The target was a predicted signal-transduction protein from Halobacteria containing cAMP-binding and CBS domains, possibly represented here by a single domain.

Target sequence: MQVAQVMSSPVVTVTLDATLREAVRSMLERRVGSVVVLDTGPISIVTRSDALWGTYQDGGSLADIAVTDVMSRDLVMTTEQTSITTALDTMKQHEVKKLPVRDGMELVGIITMTDIAEHHPEVVHEVRNRISRKGDWSD

Starting minibinder: GPEEVLDLFSEFLEEFAEAKGLSEDLEGLIKEVLEKRAKEVSAEKGIDLEYIRRLLKERIEEIERQ

All structures and effects on binding described here were computed, not measured.

The first step changed binder Glu11 to Leu and Lys36 to Leu, and its predicted effect was to reduce binding relative to the starting design. Glu11 in helix 1 had formed a salt bridge with target Arg31, and Lys36 in helix 2 another with target Glu29. Leucine can form neither, and the variant could not be placed reliably on the target. The starting design remained the running best.

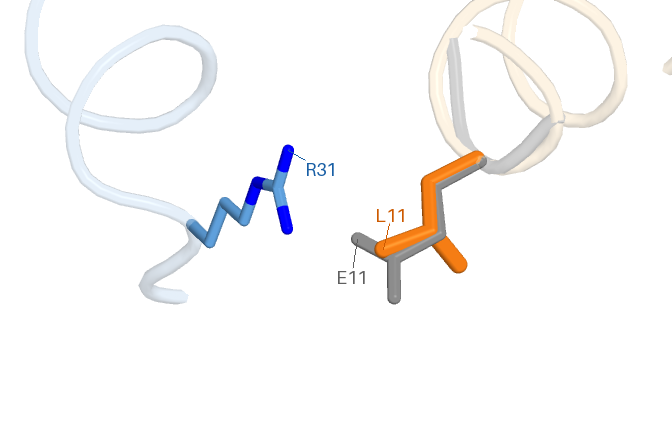
Glu11 to Leu near target Arg31, overlaid on the earlier pose, with the old side chain gray, the new one orange and target residues blue. Each close-up shows one of several predicted models, with close polar atoms joined by dashes; the discussion ignores those that don't recur across predictions.

Changing Phe12 to Leu and Asp25 to Met was thought to leave the binder less able to bind. Phe12 had rested against target Arg31, while Asp25 in helix 2 had hydrogen-bonded to target Ser61 and the backbone of Leu62. Methionine is poorly suited to such bonds, but without a dependable pose the loss could not be assigned to either mutation. Both were dropped.

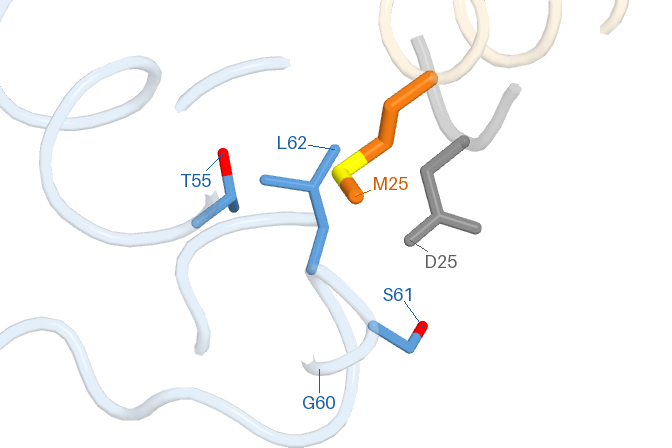
Asp25 to Met, with target Thr55, Gly60, Ser61 and Leu62.

The computed consequence of Asp25 to Ser with Ile30 to Val was weakened binding. Serine is shorter than aspartate and may not have reached the same hydrogen-bond partners, and valine offered less surface than Ile30 had presented to target Leu28. The binding geometry was again uncertain, and the pair was discarded.

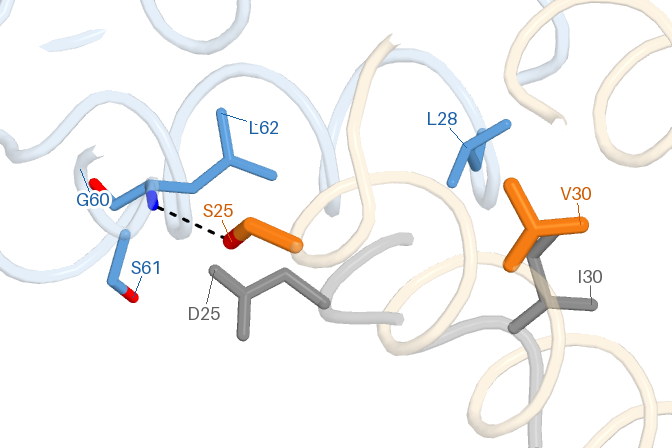
Asp25 to Ser and Ile30 to Val, with target Leu28, Gly60, Ser61 and Leu62.

Glu11 to Phe with Arg59 to Lys was flagged for a large predicted affinity gain. Position 11 gave up its salt bridge and instead laid a ring against target Leu28 and Arg31, while binder Leu26 gained contact with target Leu52. Position 59, in helix 3, made no persistent target contact with either side chain. The ring was therefore the likelier cause, although the mutations were not separated. Both entered the running best.

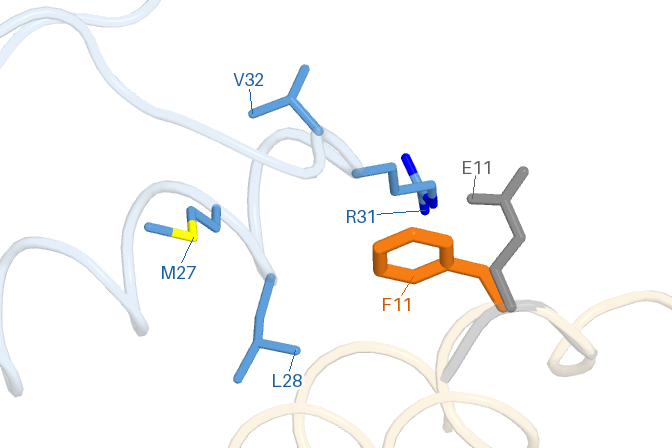
Glu11 to Phe, with the old binder overlaid on the new pose and target Met27, Leu28, Arg31 and Val32 shown.

For Phe12 to Gln, modelled affinity improved over the running best. The phenylalanine had leaned on target Arg31, whereas the glutamine hydrogen-bonded to the backbone of target Leu28, and neighboring binder Phe11 now also reached target Val32. An amide able to satisfy a backbone group apparently suited this spot better than a second ring. Gln12 was carried forward.

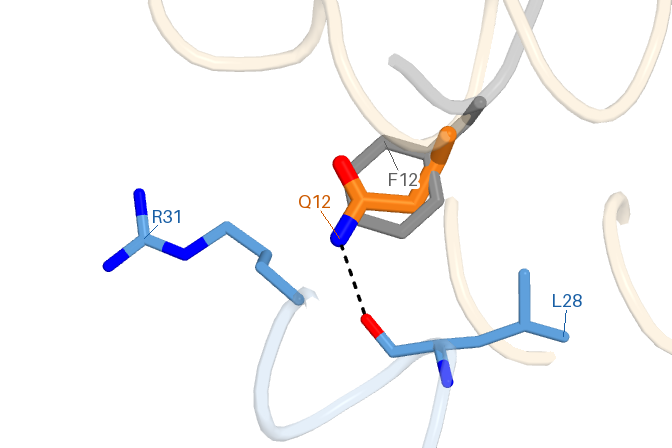
Phe12 to Gln, with target Leu28 and Arg31.

Once Ile30 was changed to Leu, the predicted interaction was undermined. Both isomers touched target Leu28 from helix 2, so the contacts did not explain the difference. Ile30 was retained.

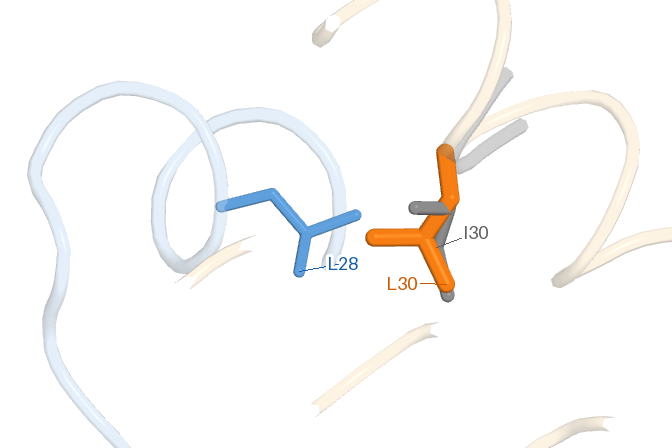
Ile30 to Leu, with target Leu28.

Changing Leu26 to Arg sharply reduced predicted binding. This helix 2 leucine had sat against target Leu52 and Leu62, and its replacement left no credible pose. A charged group was probably too costly to bury between those hydrophobic side chains. Leu26 stayed.

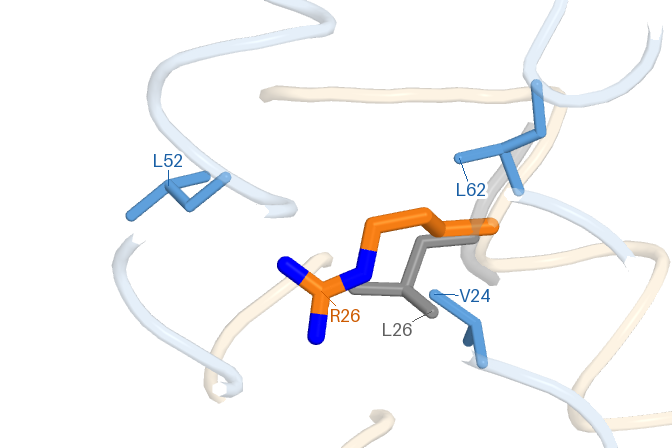
Leu26 to Arg, with target Val24, Leu52 and Leu62.

The Val33 to Ile variant was expected to be less able to bind. The larger helix 2 side chain kept valine's contacts with target Leu28 and Glu29 and added Arg25. Elsewhere, binder Leu22 gained target Leu52, but binder Leu29 lost target Arg25. The extra methyl group may have disturbed an already close fit, and it was not adopted.

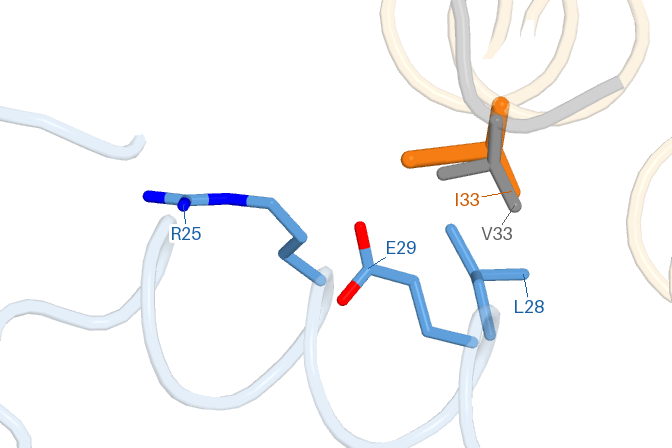
Val33 to Ile, with target Arg25, Leu28 and Glu29.

The modelled consequence of Phe11 to Arg was greatly weakened binding. The ring had covered target Leu28, Arg31 and Val32, and the variant had no well-defined position on the target. Arginine presumably sacrificed that nonpolar packing while bringing a like charge toward target Arg31. Phe11 was kept.

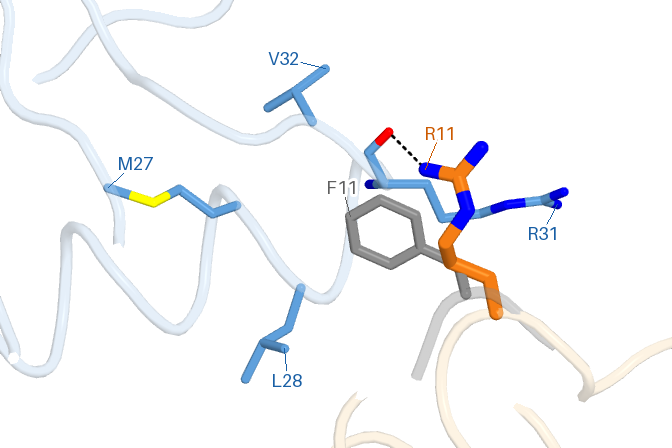
Phe11 to Arg, with target Met27, Leu28, Arg31 and Val32.

Phe11 to Leu with Glu18 to Met was flagged for a large predicted affinity loss. Leu11 still touched target Arg31 but no longer Leu28 or Val32. Further along helix 1, Met18 made no lasting contact where the glutamate had paired with target Arg48, and binder Leu26 lost target Leu52. The shorter reach at position 11 suggested that hydrophobicity alone was insufficient there, though either mutation could have contributed. Neither was kept.

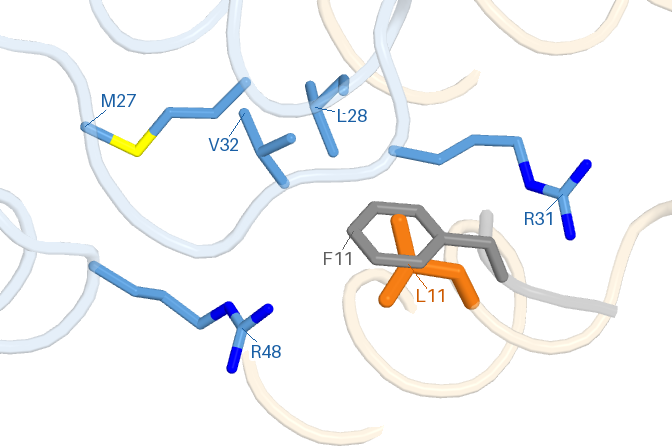
Phe11 to Leu, with target Met27, Leu28, Arg31, Val32 and Arg48.

For Leu26 to Glu, computed affinity declined steeply from the running best. The glutamate formed a salt bridge with target Arg48 and still touched Leu62, but lost Leu52. Since charges of both signs had fared badly here, the site appeared to need nonpolar packing that an ion pair could not replace. The running best was unchanged.

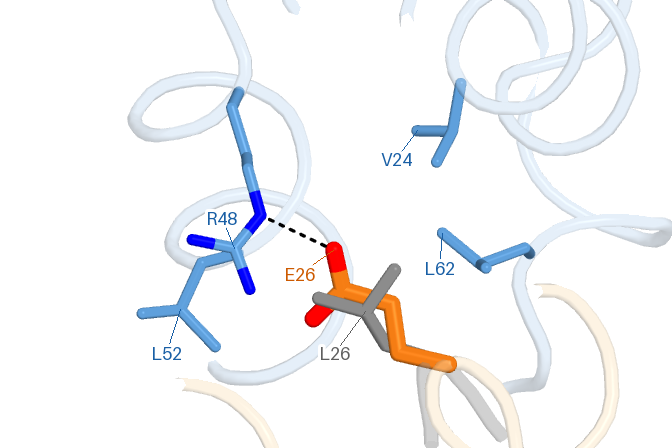
Leu26 to Glu, with target Val24, Arg48, Leu52 and Leu62.

With Glu32 changed to Ile, the modelled interaction weakened. From helix 2, the glutamate had formed salt bridges with target Arg21 and Arg25, which the isoleucine only grazed. Binder Lys36 also ended up near the like charge of target Arg25. The acid probably served to balance this positive patch, and it was retained.

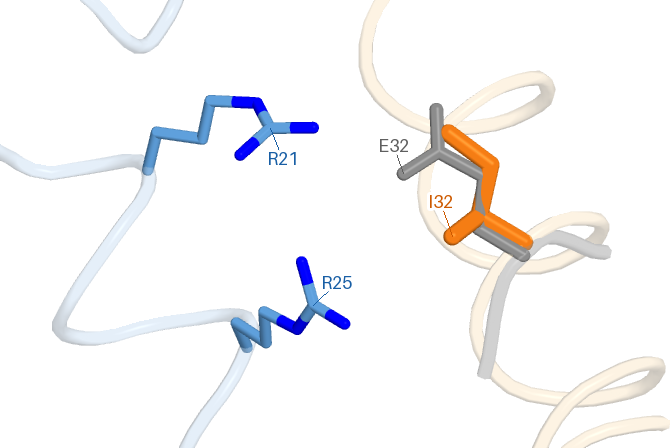
Glu32 to Ile, with target Arg21 and Arg25.

The predicted effect of Glu15 to Phe was to improve binding. This helix 1 glutamate had touched target Leu28 and formed a salt bridge with Arg48. The ring kept contact with both and extended to target Val24, Met27 and Leu52. Binder Gln12 added packing against target Leu28, and binder Glu18 and Leu22 against target Leu52, while binder Asp25 and Leu26 lost packing against target Ser61 and Leu52, respectively. Filling the hydrophobic surface between the target's helices evidently outweighed the lost ion pair, and Phe15 joined the running best.

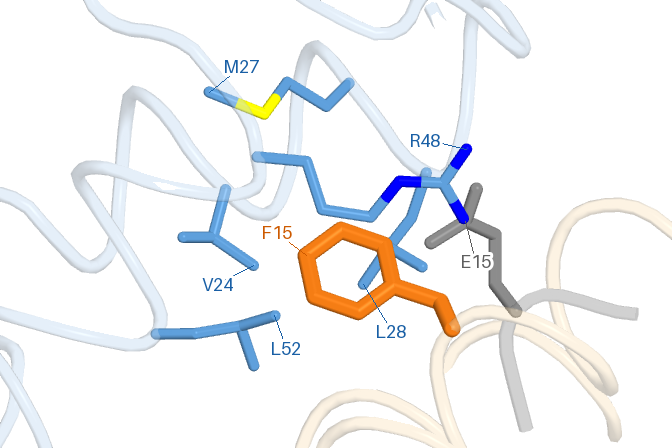
Glu15 to Phe, with target Val24, Met27, Leu28, Arg48 and Leu52.

The Ser10 to Arg variant was expected to bind about as well as the running best. Neither side chain consistently touched the target from this helix 1 position, which likely explained the indifference. Ser10 remained.

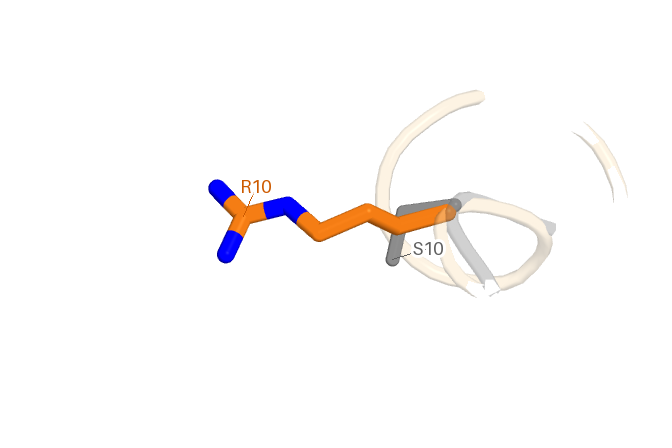
Ser10 to Arg, with no target residue close enough to be drawn.

The computed consequence of changing binder Lys31 to Arg was essentially preserved binding. This helix 2 position kept its charge and formed no stable target contact before or after. The mutation was not carried forward.

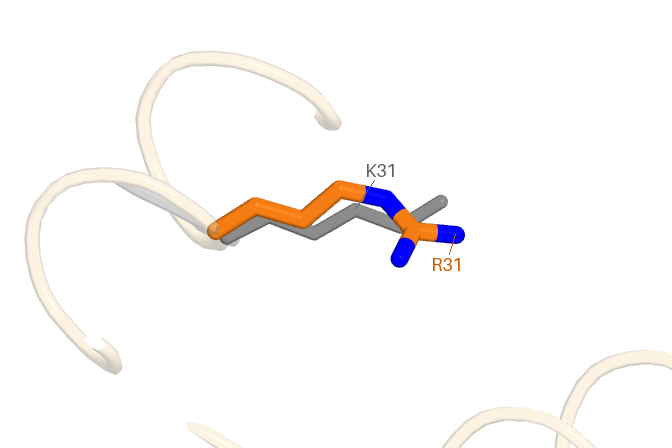
Binder Lys31 to Arg, with no target residue near enough to show.

Glu18 to Lys was flagged as making little difference to predicted affinity. The salt bridge with target Arg48 became a like-charge approach, yet the lysine lay against Arg48 and kept the contact with target Leu52. That bridge thus seemed dispensable in this background, perhaps because packing compensated. Glu18 was left in place.

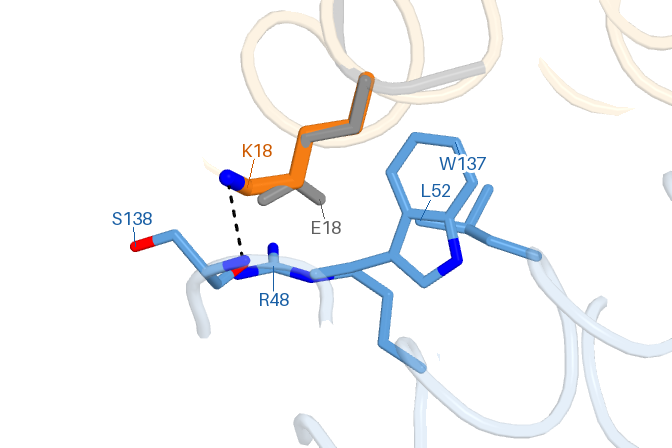
Glu18 to Lys, with target Arg48, Leu52, Trp137 and Ser138.

The best design overall carried Glu11 to Phe, Phe12 to Gln, Glu15 to Phe and Arg59 to Lys. It was predicted to bind far better than the starting design, with a confidently modelled interface.

Final sequence: GPEEVLDLFSFQLEFFAEAKGLSEDLEGLIKEVLEKRAKEVSAEKGIDLEYIRRLLKEKIEEIERQ

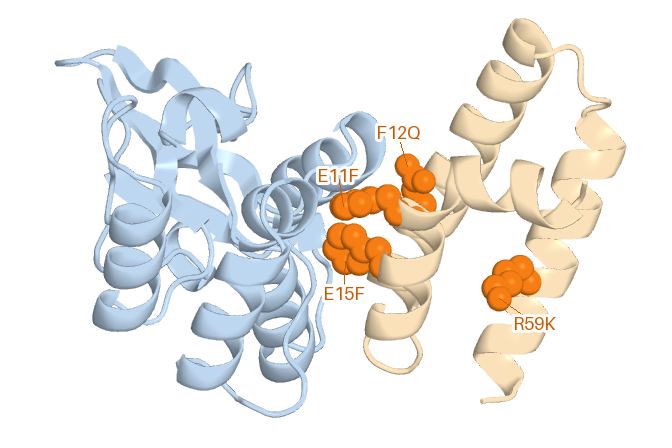
The final complex, with the target pale blue, the binder pale orange and side chains that differ from the start as orange spheres.

Overall, the predictions favored a hydrophobic core ringed by polar contacts. Binder positions 11 and 15 did best with phenylalanine, the first covering target Leu28, Arg31 and Val32 and the second spanning target Val24, Met27, Leu28, Arg48 and Leu52. Binder Leu26, finally against target Thr55 and Leu62, extended this core, and Ile30 and Val33 were preferred around target Leu28 over close analogues. Binder Leu22 and Leu29 also packed into the interface but were never varied.

At the rim, the predictions favored glutamine at binder position 12 for the backbone of target Leu28, and an acid at 32 for target Arg21 and Arg25. Binder Asp25 and Lys36 kept their polar contacts but were tested only in double mutants, while positions 10, 18 and 31 tolerated the basic residues tried. The changes to avoid were arginine at 11, either charge at 26, loss of the acid at 32 and extra bulk at 33.